The target is the addiction module killer protein from Bacteroidales: MEINFKEIYLRDLYEKGKADKKHRFQPQIIKRYIRVIDLMVNEDNVLGLTKYNSLNYEHLSGNKEGLSSVRVNDQYRIEFEEEIEDGKTIATICNITELSNHYK

The starting binder is a 120-residue nanobody (VHH): EVQLVESGGGLVQPGGSLRLSCAASGFAVSDGWMSWVRQAPGKGLEWIGRIKRSGTINYNPSLKSLVTISRDNSKNTLYLQMNSLRAEDTATYYCATIAFLSEGTIKKYWGQGTTVTVSS

Structure prediction before any mutation:
Amino acid sequence: MEINFKEIYLRDLYEKGKADKKHRFQPQIIKRYIRVIDLMVNEDNVLGLTKYNSLNYEHLSGNKEGLSSVRVNDQYRIEFEEEIEDGKTIATICNITELSNHYK
Amino acid sequence: EVQLVESGGGLVQPGGSLRLSCAASGFAVSDGWMSWVRQAPGKGLEWIGRIKRSGTINYNPSLKSLVTISRDNSKNTLYLQMNSLRAEDTATYYCATIAFLSEGTIKKYWGQGTTVTVSS
């Protein structure tokens, strides 16, 4: 899949393995974030994320309706928007919006 | 546009050696994470190894003694050296990249593959 990062810190976590002053994460969370992004980019579409029970891929509701998420650990999830490319019926683009501690 | 083209496959005898090439265009091989993956007939994909942008190489532990990954940035080409080949190494070999495109995009690209047959 194509992965876009909506915030610079999200790209820097993946590309450089480094957090910034406003977005601090433990090194183990950064390692898991990188591994999950690797899994996402290696799948053809979002249905590929369902192959991994540990990811707990889900569509969010309520005030976060329109977002999807995958699990990093018990405390953190990656939140993203899905896009469907022209001529496709399943999302093949993920726009990463947040590495969130909101769910635990 | 990003393209990957594998070459160097063919028929080789058991115990032989072969070097596969993956010529890249549309991006620099030094700017992406590049991988070798293989698929034996009727089997799933088997990861061989990866070279990161830094030059750090990670191998599948079961294949580490048989393969060597390298790249030549001046030729924009990734290599897979394979030694002591056996019939079980018969497969289609693919290179793949996770390319860091402009504006913070990452995307995976696959080559079409090159076939290696190990047989007497």
């Amino acid at each position: 899949m194509e992965i876009n990062f909506k915030e610079i810190y999200l790209r820097d976590l993946y590309e450089k393995g480094k957090a910034d002053k406003k977005h601090r994460f433990q090194p183990q969370i950064i390692k898991r974030y990188i591994r999950v992004i690797d899994l996402m980019v290696n799948e053809d579409n979002v249905l590929g994320l369902t192959k991994y029970n540990s990811l707990n891929y889900e569509h969010l509701s309520g005030n976060k309706e329109g977002l999807s998420s995958v699990r990093v650990n018990d405390q953190y999830r990656i939140e993203f928007e899905e896009e469907i490319e022209d001529g496709k019926t399943i999302a093949t683009i993920c726009n990463i919006t947040e590495l969130s501690n909101h769910y635990k | 546009e990003v393209q990957l083209v594998e070459s160097g496959g063919g028929l080789v005898q058991p115990g032989g050696s072969l070097r596969l090439s993956c010529a890249a265009s549309g991006f620099a091989v030094s700017d992406g994470w590049m991988s070798w993956v293989r698929q034996a007939p009727g089997k799933g994909l088997e990861w061989i190894g990866r070279i990161k942008r830094s030059g750090t190489i990670n191998y599948n532990p079961s294949l580490k003694s048989l393969v060597t990954i390298s790249r030549d940035n001046s030729k924009n080409t990734l290599y897979l050296q394979m030694n002591s080949l056996r019939a079980e190494d018969t497969a289609t070999y693919y290179c793949a990249t996770i390319a860091f495109l402009s504006e913070g995009t990452i995307k995976k690209y696959w080559g079409q593959g090159t076939t290696v047959t190990v047989s007497s």

The site comprises the target's N-terminal strand (E2, I3, N4, F5), loop residues M1 and E7, and helical residues I8, R11, Y14, E15, I37, D38, V41 and N42. Numbering runs sequentially along each chain and follows no antibody scheme. All structures and outcomes here are computed predictions, and none is an experimental measurement. Each replacement is made in the current lead, the best binder so far.

## Trial 1: I98W

The starting binder has no reliable placement on the target, so I98 in its CDR3 has no assignable contacts. What does tryptophan do here?

Result: I98W comes out behind in the prediction and is dropped. The variant cannot be placed reliably either, so no contacts explain the loss.

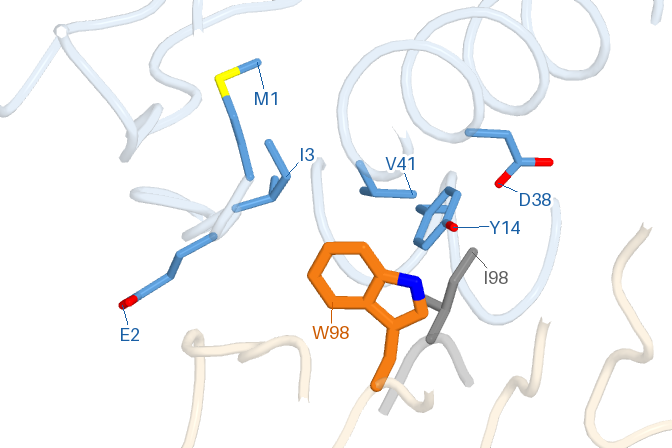
I98W, with the old side chain in gray, the new one in orange, and target residues including I3, Y14, D38 and V41 in blue. These views use one predicted model apiece and draw its polar contacts as dashes; the text goes by what most predictions agree on, which may be fewer bonds.

## Trial 2: T105H

The partners of the binder's T105, also in CDR3, are likewise unknown. How does histidine compare?

Result: Predicted affinity decreases, and the starting design remains the current lead. The binding arrangement is still uncertain, which leaves the cause open.

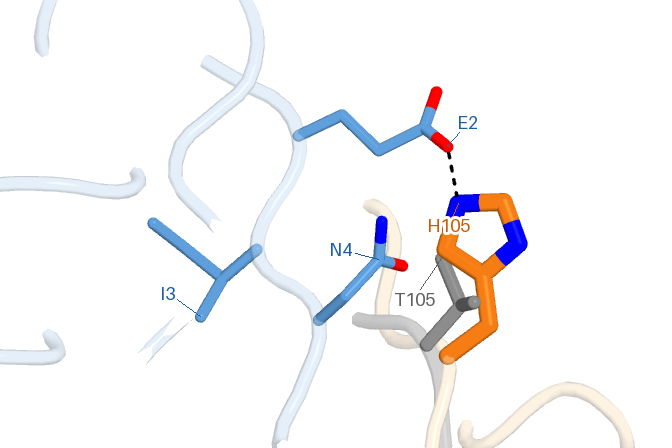
T105H beside target residues E2, I3 and N4.

## Trial 3: G104L

G104 in CDR3 has neither a side chain nor established contacts. What follows from making it leucine?

Result: The predicted gain is large, and G104L is carried forward. The binder now has a defined position, with L104 forming a backbone-to-backbone hydrogen bond to target F5 and resting against target F5 and I8. Leucine probably anchors the loop on this hydrophobic patch, and it may also limit the flexibility that glycine allows.

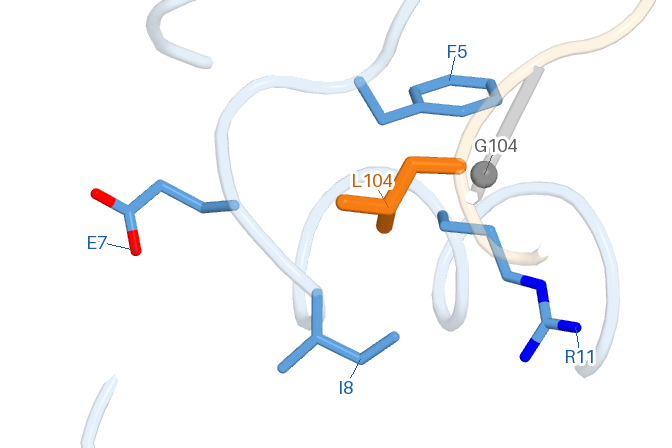
G104L with target residues F5, E7, I8 and R11.

## Trial 4: T105V+K108L

In the current lead's CDR3, T105 touches target E2 and hydrogen-bonds to N4, while K108 lies against target V41 and N42 and hydrogen-bonds to the latter. What if they become valine and leucine?

Result: The pair is expected to hurt and is not kept. V105 touches target E2 and N4, and L108 only N42. Binder R53 also loses its packing against target E15. These nonpolar side chains cannot make the two hydrogen bonds, a plausible cause, though their separate effects are unknown.

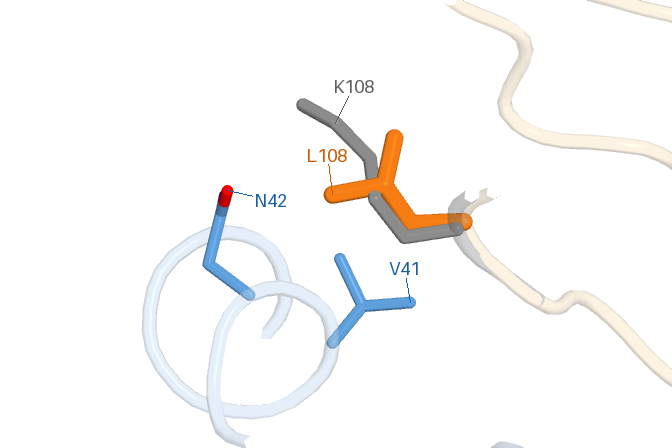
K108L beside target residues V41 and N42.

## Trial 5: W33F

W33 in CDR1 sits against target Y14 and E15. How does the smaller ring of phenylalanine fare?

Result: W33F is predicted to bind more tightly and joins the current lead. F33 touches the same two residues, so the contacts alone do not explain the gain. A compact, nonpolar ring may simply fit this helical surface better.

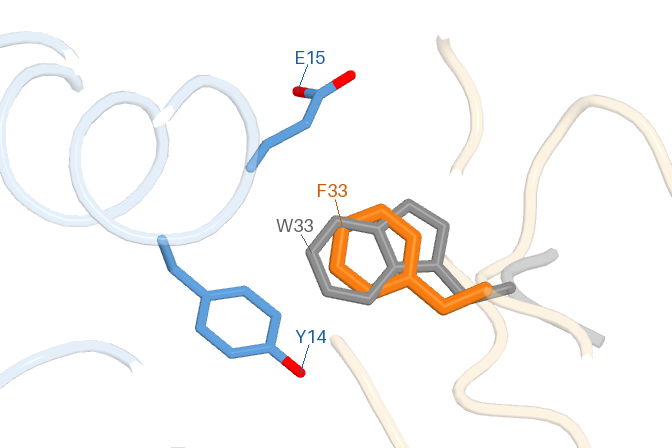
W33F beside target residues Y14 and E15.

## Trial 6: F33Y

Binder F33 now contacts target Y14 and E15. What does adding a hydroxyl, as tyrosine, do?

Result: This is a predicted loss, and F33 stays. Y33 keeps target Y14 but loses E15, and binder R53 also stops packing against E15. The hydroxyl may shift the ring or be costly to remove from water.

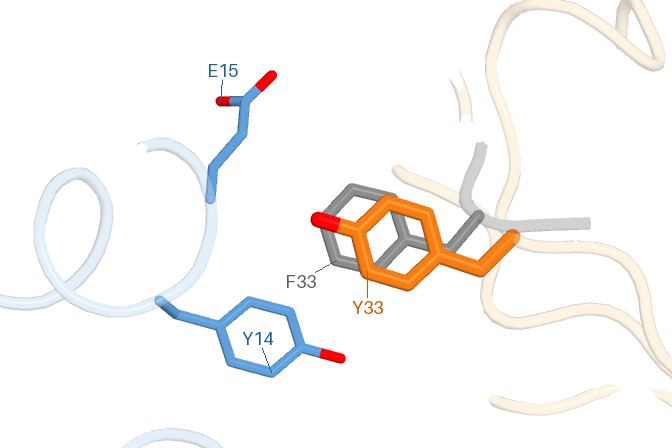
F33Y with target residues Y14 and E15.

## Trial 7: I106L

I106 in CDR3 makes a backbone-to-backbone hydrogen bond with target I3 and nestles among I3, F5, Y14 and V41. How does its isomer leucine compare?

Result: I106L is predicted to bind more weakly and is set aside. The backbone bond and contacts with target F5 and Y14 survive, but packing against I3 and V41 disappears. Although binder F100 gains contacts with target F5 and R11, isoleucine's branching seems to fill this hollow in a way that matters more.

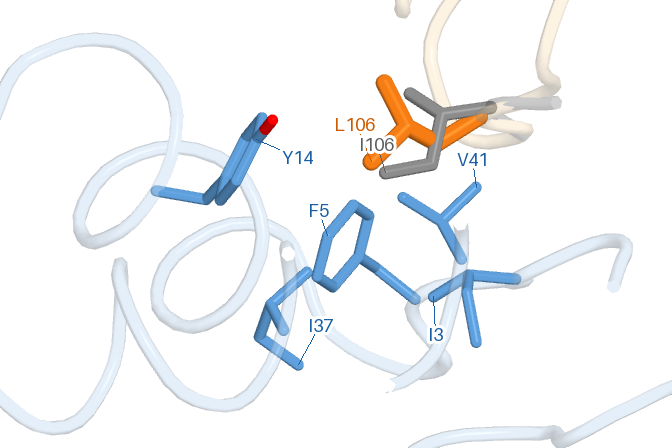
I106L among target residues I3, F5, Y14, I37 and V41.

## Trial 8: F33Y+K108M

Binder F33 touches target Y14 and E15, and binder K108 touches target V41 and N42, hydrogen-bonding to N42. What happens with tyrosine at 33 and methionine at 108?

Result: The variant comes out behind in the prediction, leaving the current lead unchanged. Y33 touches target E15 and hydrogen-bonds to its backbone but leaves Y14. M108 keeps both neighbors without the hydrogen bond. F33Y is already unfavorable alone, so methionine's share is unclear.

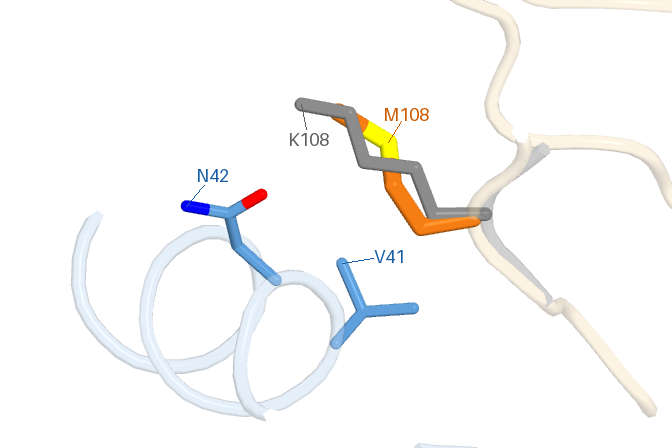
K108M beside target residues V41 and N42.

## Trial 9: I98Y

In the current lead, I98 makes a hydrophobic contact with target V41. What is the effect of tyrosine?

Result: Predicted affinity decreases sharply, so I98 stays. The binder can no longer be placed with confidence. Since tryptophan also loses here, the position probably lacks room for a large aromatic ring.

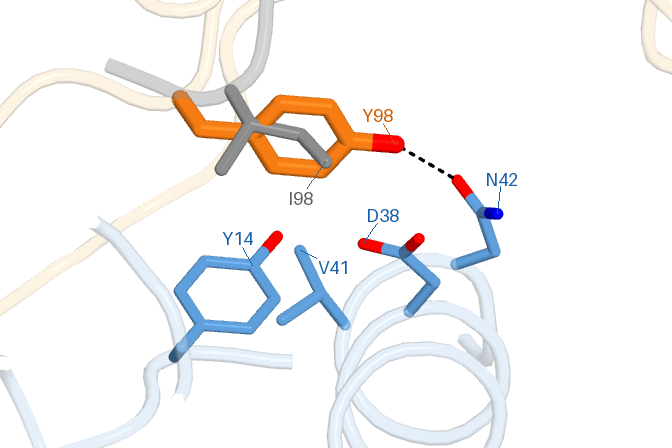
I98Y with target residues Y14, D38, V41 and N42.

## Trial 10: S54D+L104G

S54 in CDR2 makes no consistent target contact, while binder L104 lies against target F5 and I8 and bonds to the F5 backbone. What do aspartate at 54 and glycine at 104 do together?

Result: The predicted loss is large, and the pair is dropped. D54 finds no regular partner. G104 retains the backbone bond but gives up the hydrophobic contacts, and binder E103 loses a backbone hydrogen bond to target R11. Given trial 3, removing leucine is the likely cause.

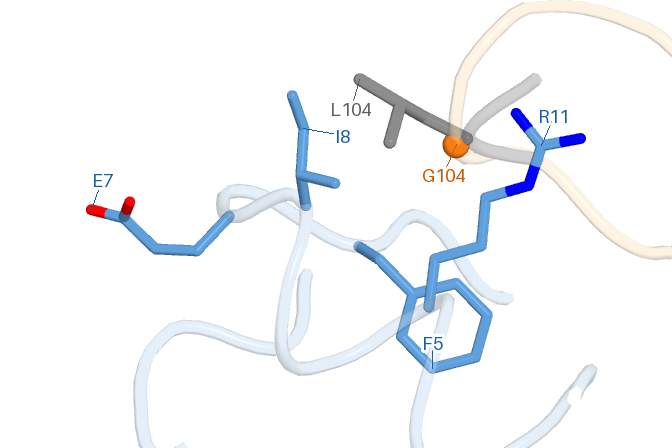
L104G with target residues F5, E7, I8 and R11.

## Trial 11: T105Y

Binder T105 rests against target E2 and hydrogen-bonds to N4. How does tyrosine, a larger hydroxyl-bearing residue, fare?

Result: T105Y comes out far behind in the prediction and is not kept. Y105 touches target E2, I3 and N4 and hydrogen-bonds to E2, which also gains a salt bridge with binder K107. Losing the N4 hydrogen bond may matter, but the contacts do not readily explain so large a drop.

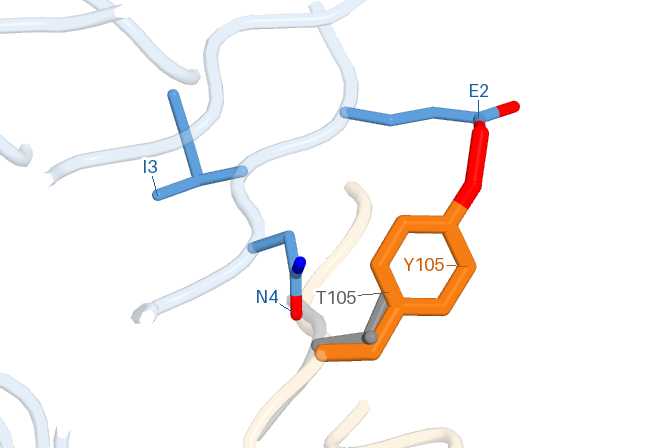
T105Y beside target residues E2, I3 and N4.

## Trial 12: R50Q+S54D

In CDR2, R50 forms a salt bridge with target D38, and S54 has no lasting partner. What comes of glutamine at 50 with aspartate at 54?

Result: Predicted affinity increases, and both replacements enter the current lead. Neither new residue consistently touches the target. Binder F100 trades contact with target Y14 for R11, and binder R53 stops packing against target E15. The benefit may be indirect, through lower positive charge or loop rearrangement, and cannot be assigned to either replacement alone.

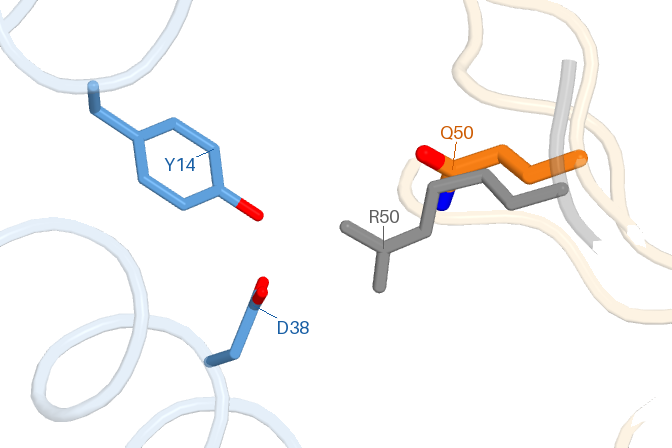
R50Q with target residues Y14 and D38.

## Trial 13: L104M

Binder L104 now touches target F5, I8 and R11, alongside its backbone bond to F5. What does the more flexible methionine do?

Result: Predicted affinity is essentially unchanged, so L104 stays. M104 preserves the backbone bond and the contacts with target F5 and I8, touching E7 in place of R11. Binder F100 also loses R11. Covering F5 and I8 appears to be the main job here, and either side chain does it.

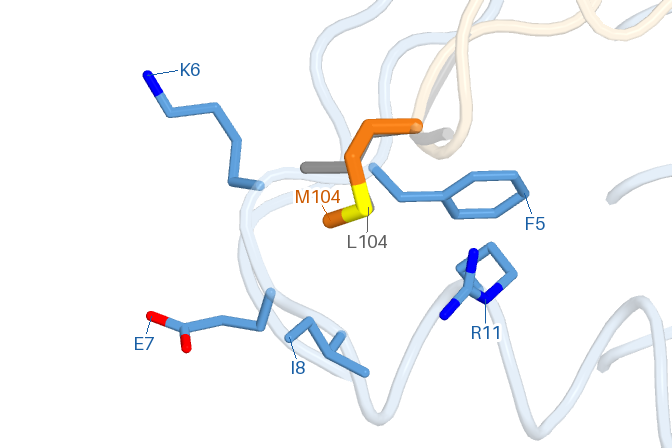
L104M among target residues F5, K6, E7, I8 and R11.

## Trial 14: F33H

The binder's F33 ring lies against target Y14 and E15. How does histidine's smaller, polar ring compare?

Result: F33H is predicted to bind far more weakly and is discarded. H33 only grazes target Y14, and binder F100 shifts from target R11 to Y14. Together with the tryptophan and tyrosine results, this suggests a preference for a medium-sized ring without polar groups.

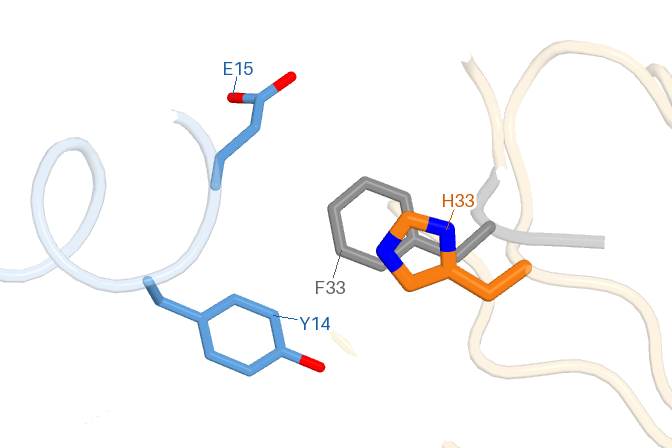
F33H beside target residues Y14 and E15.

## Trial 15: F100E+L104Y

In CDR3, F100 leans on target R11 and E15, and L104 on target F5, I8 and R11. What if they become glutamate and tyrosine?

Result: The pair is expected to hurt greatly, and the current lead stands. E100 puts a negative charge near target E15. Y104 keeps the backbone bond and touches target I8 and R11, but loses packing against F5. Binder F33 leaves target Y14 and E15 for D38, while binder R53 moves away from target R11 to bond with Y14 and D38. Charge repulsion and poorer coverage of F5 may both contribute.

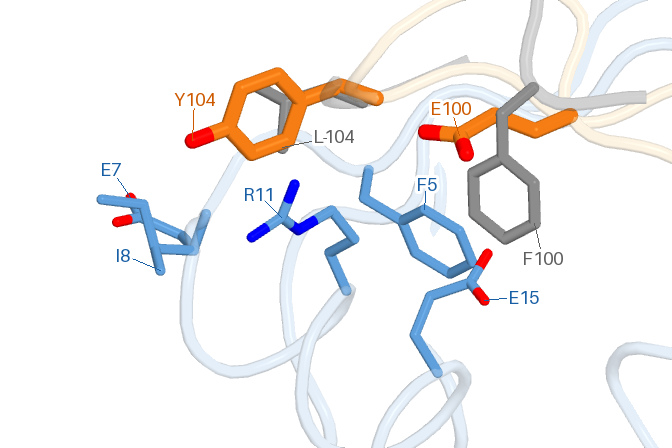
F100E+L104Y with target residues F5, E7, I8, R11 and E15.

## Trial 16: T105Y

Binder T105 still touches target E2 and hydrogen-bonds to N4. How does tyrosine fare now that the current lead carries R50Q+S54D?

Result: It is a predicted loss, though milder than in trial 11, and T105 stays. Y105 again touches target E2, I3 and N4 and bonds to E2, and binder K107 again bridges to E2. Valine and tyrosine both lack the N4 hydrogen bond, which suggests that threonine's short, polar side chain suits this strand.

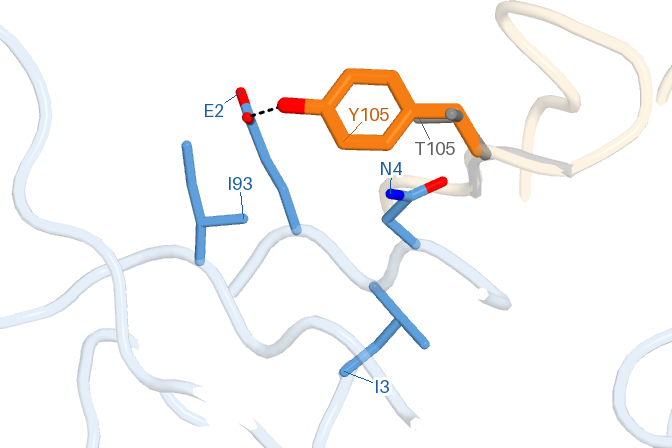
T105Y with target residues E2, I3, N4 and I93.

## Trial 17: I106W

Binder I106 bonds to the backbone of target I3 and sits among I3, F5, Y14 and V41. What does tryptophan do in this hydrophobic setting?

Result: Predicted affinity decreases steeply, and I106 is retained. The variant has no dependable binding arrangement from which to read contacts. The indole ring is probably too bulky for a hollow that is sensitive even to leucine's shape.

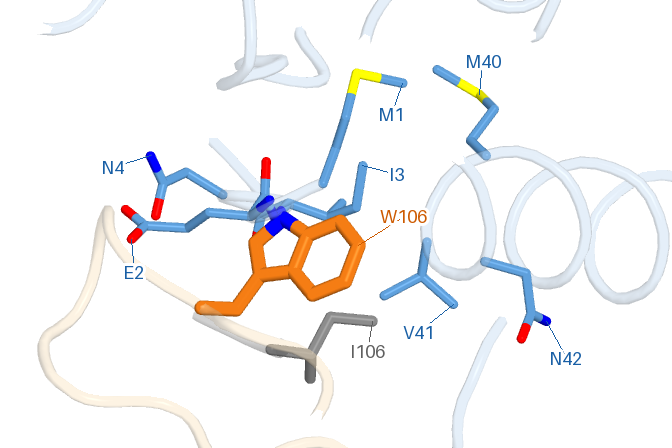
I106W, with the variant overlaid on the earlier design's pose, near target residues including I3, M40, V41 and N42.

## Trial 18: R53H+F100H

R53 in CDR2 forms a salt bridge with target E15 while lying near the like-charged R11, and binder F100 touches both. What happens with histidine at both binder positions?

Result: The variant comes out far behind in the prediction and is dropped. H53 hydrogen-bonds to target Y14 and D38, and H100 keeps both neighbors and adds a hydrogen bond to target E15. Binder F33 and I98 gain contact with target D38, but F33 leaves Y14 and E15, and binder E103 loses its backbone bond to target R11. The new bonds apparently cannot offset the lost salt bridge and displaced ring, though neither replacement is tested alone.

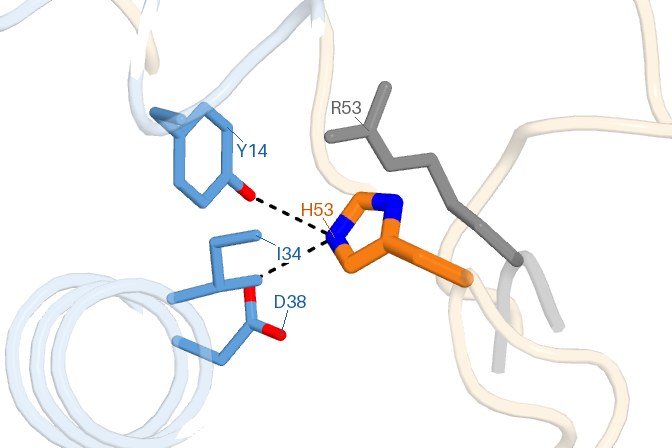
R53H, with the old binder overlaid on the new pose, near target residues Y14, I34 and D38.

## The final design

The best design carries W33F+R50Q+S54D+G104L, has a confidently modelled interface, and is predicted to bind far more tightly than the start.

Its sequence is: EVQLVESGGGLVQPGGSLRLSCAASGFAVSDGFMSWVRQAPGKGLEWIGQIKRDGTINYNPSLKSLVTISRDNSKNTLYLQMNSLRAEDTATYYCATIAFLSELTIKKYWGQGTTVTVSS

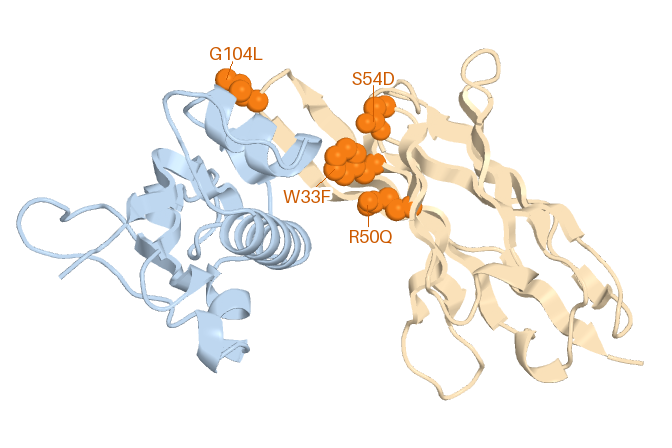
The whole final complex, with the target in pale blue, the binder in pale orange, and side chains that differ from the start as orange spheres.

## What this target wants

The predictions favor a CDR3 that runs along the target's N-terminal strand, with backbone bonds from binder 104 to target F5 and from binder 106 to target I3. Position 104 does best with leucine or methionine covering target F5 and I8, and 106 with isoleucine among target I3, F5, Y14 and V41. Binder T105 and K108 supply hydrogen bonds to target N4 and N42, while binder K107 touches target E2.

On the helical surface, the predictions favor phenylalanine at binder 33 against target Y14 and E15, and isoleucine at binder 98 against target V41. The best design also keeps F100 against target R11 and E15, with salt bridges from binder E103 to R11 and binder R53 to E15. The bridge from binder R50 to target D38 appears dispensable, at least when R50Q accompanies S54D.

The predictions disfavor large aromatics at binder 98, 105 and 106, glycine at 104, and polar rings at 33. Negative charge at 100, histidines at 53 and 100, and nonpolar residues at 108 are suspect, though tested only in pairs. Throughout, a well-fitting side chain seems to count for more than extra contacts.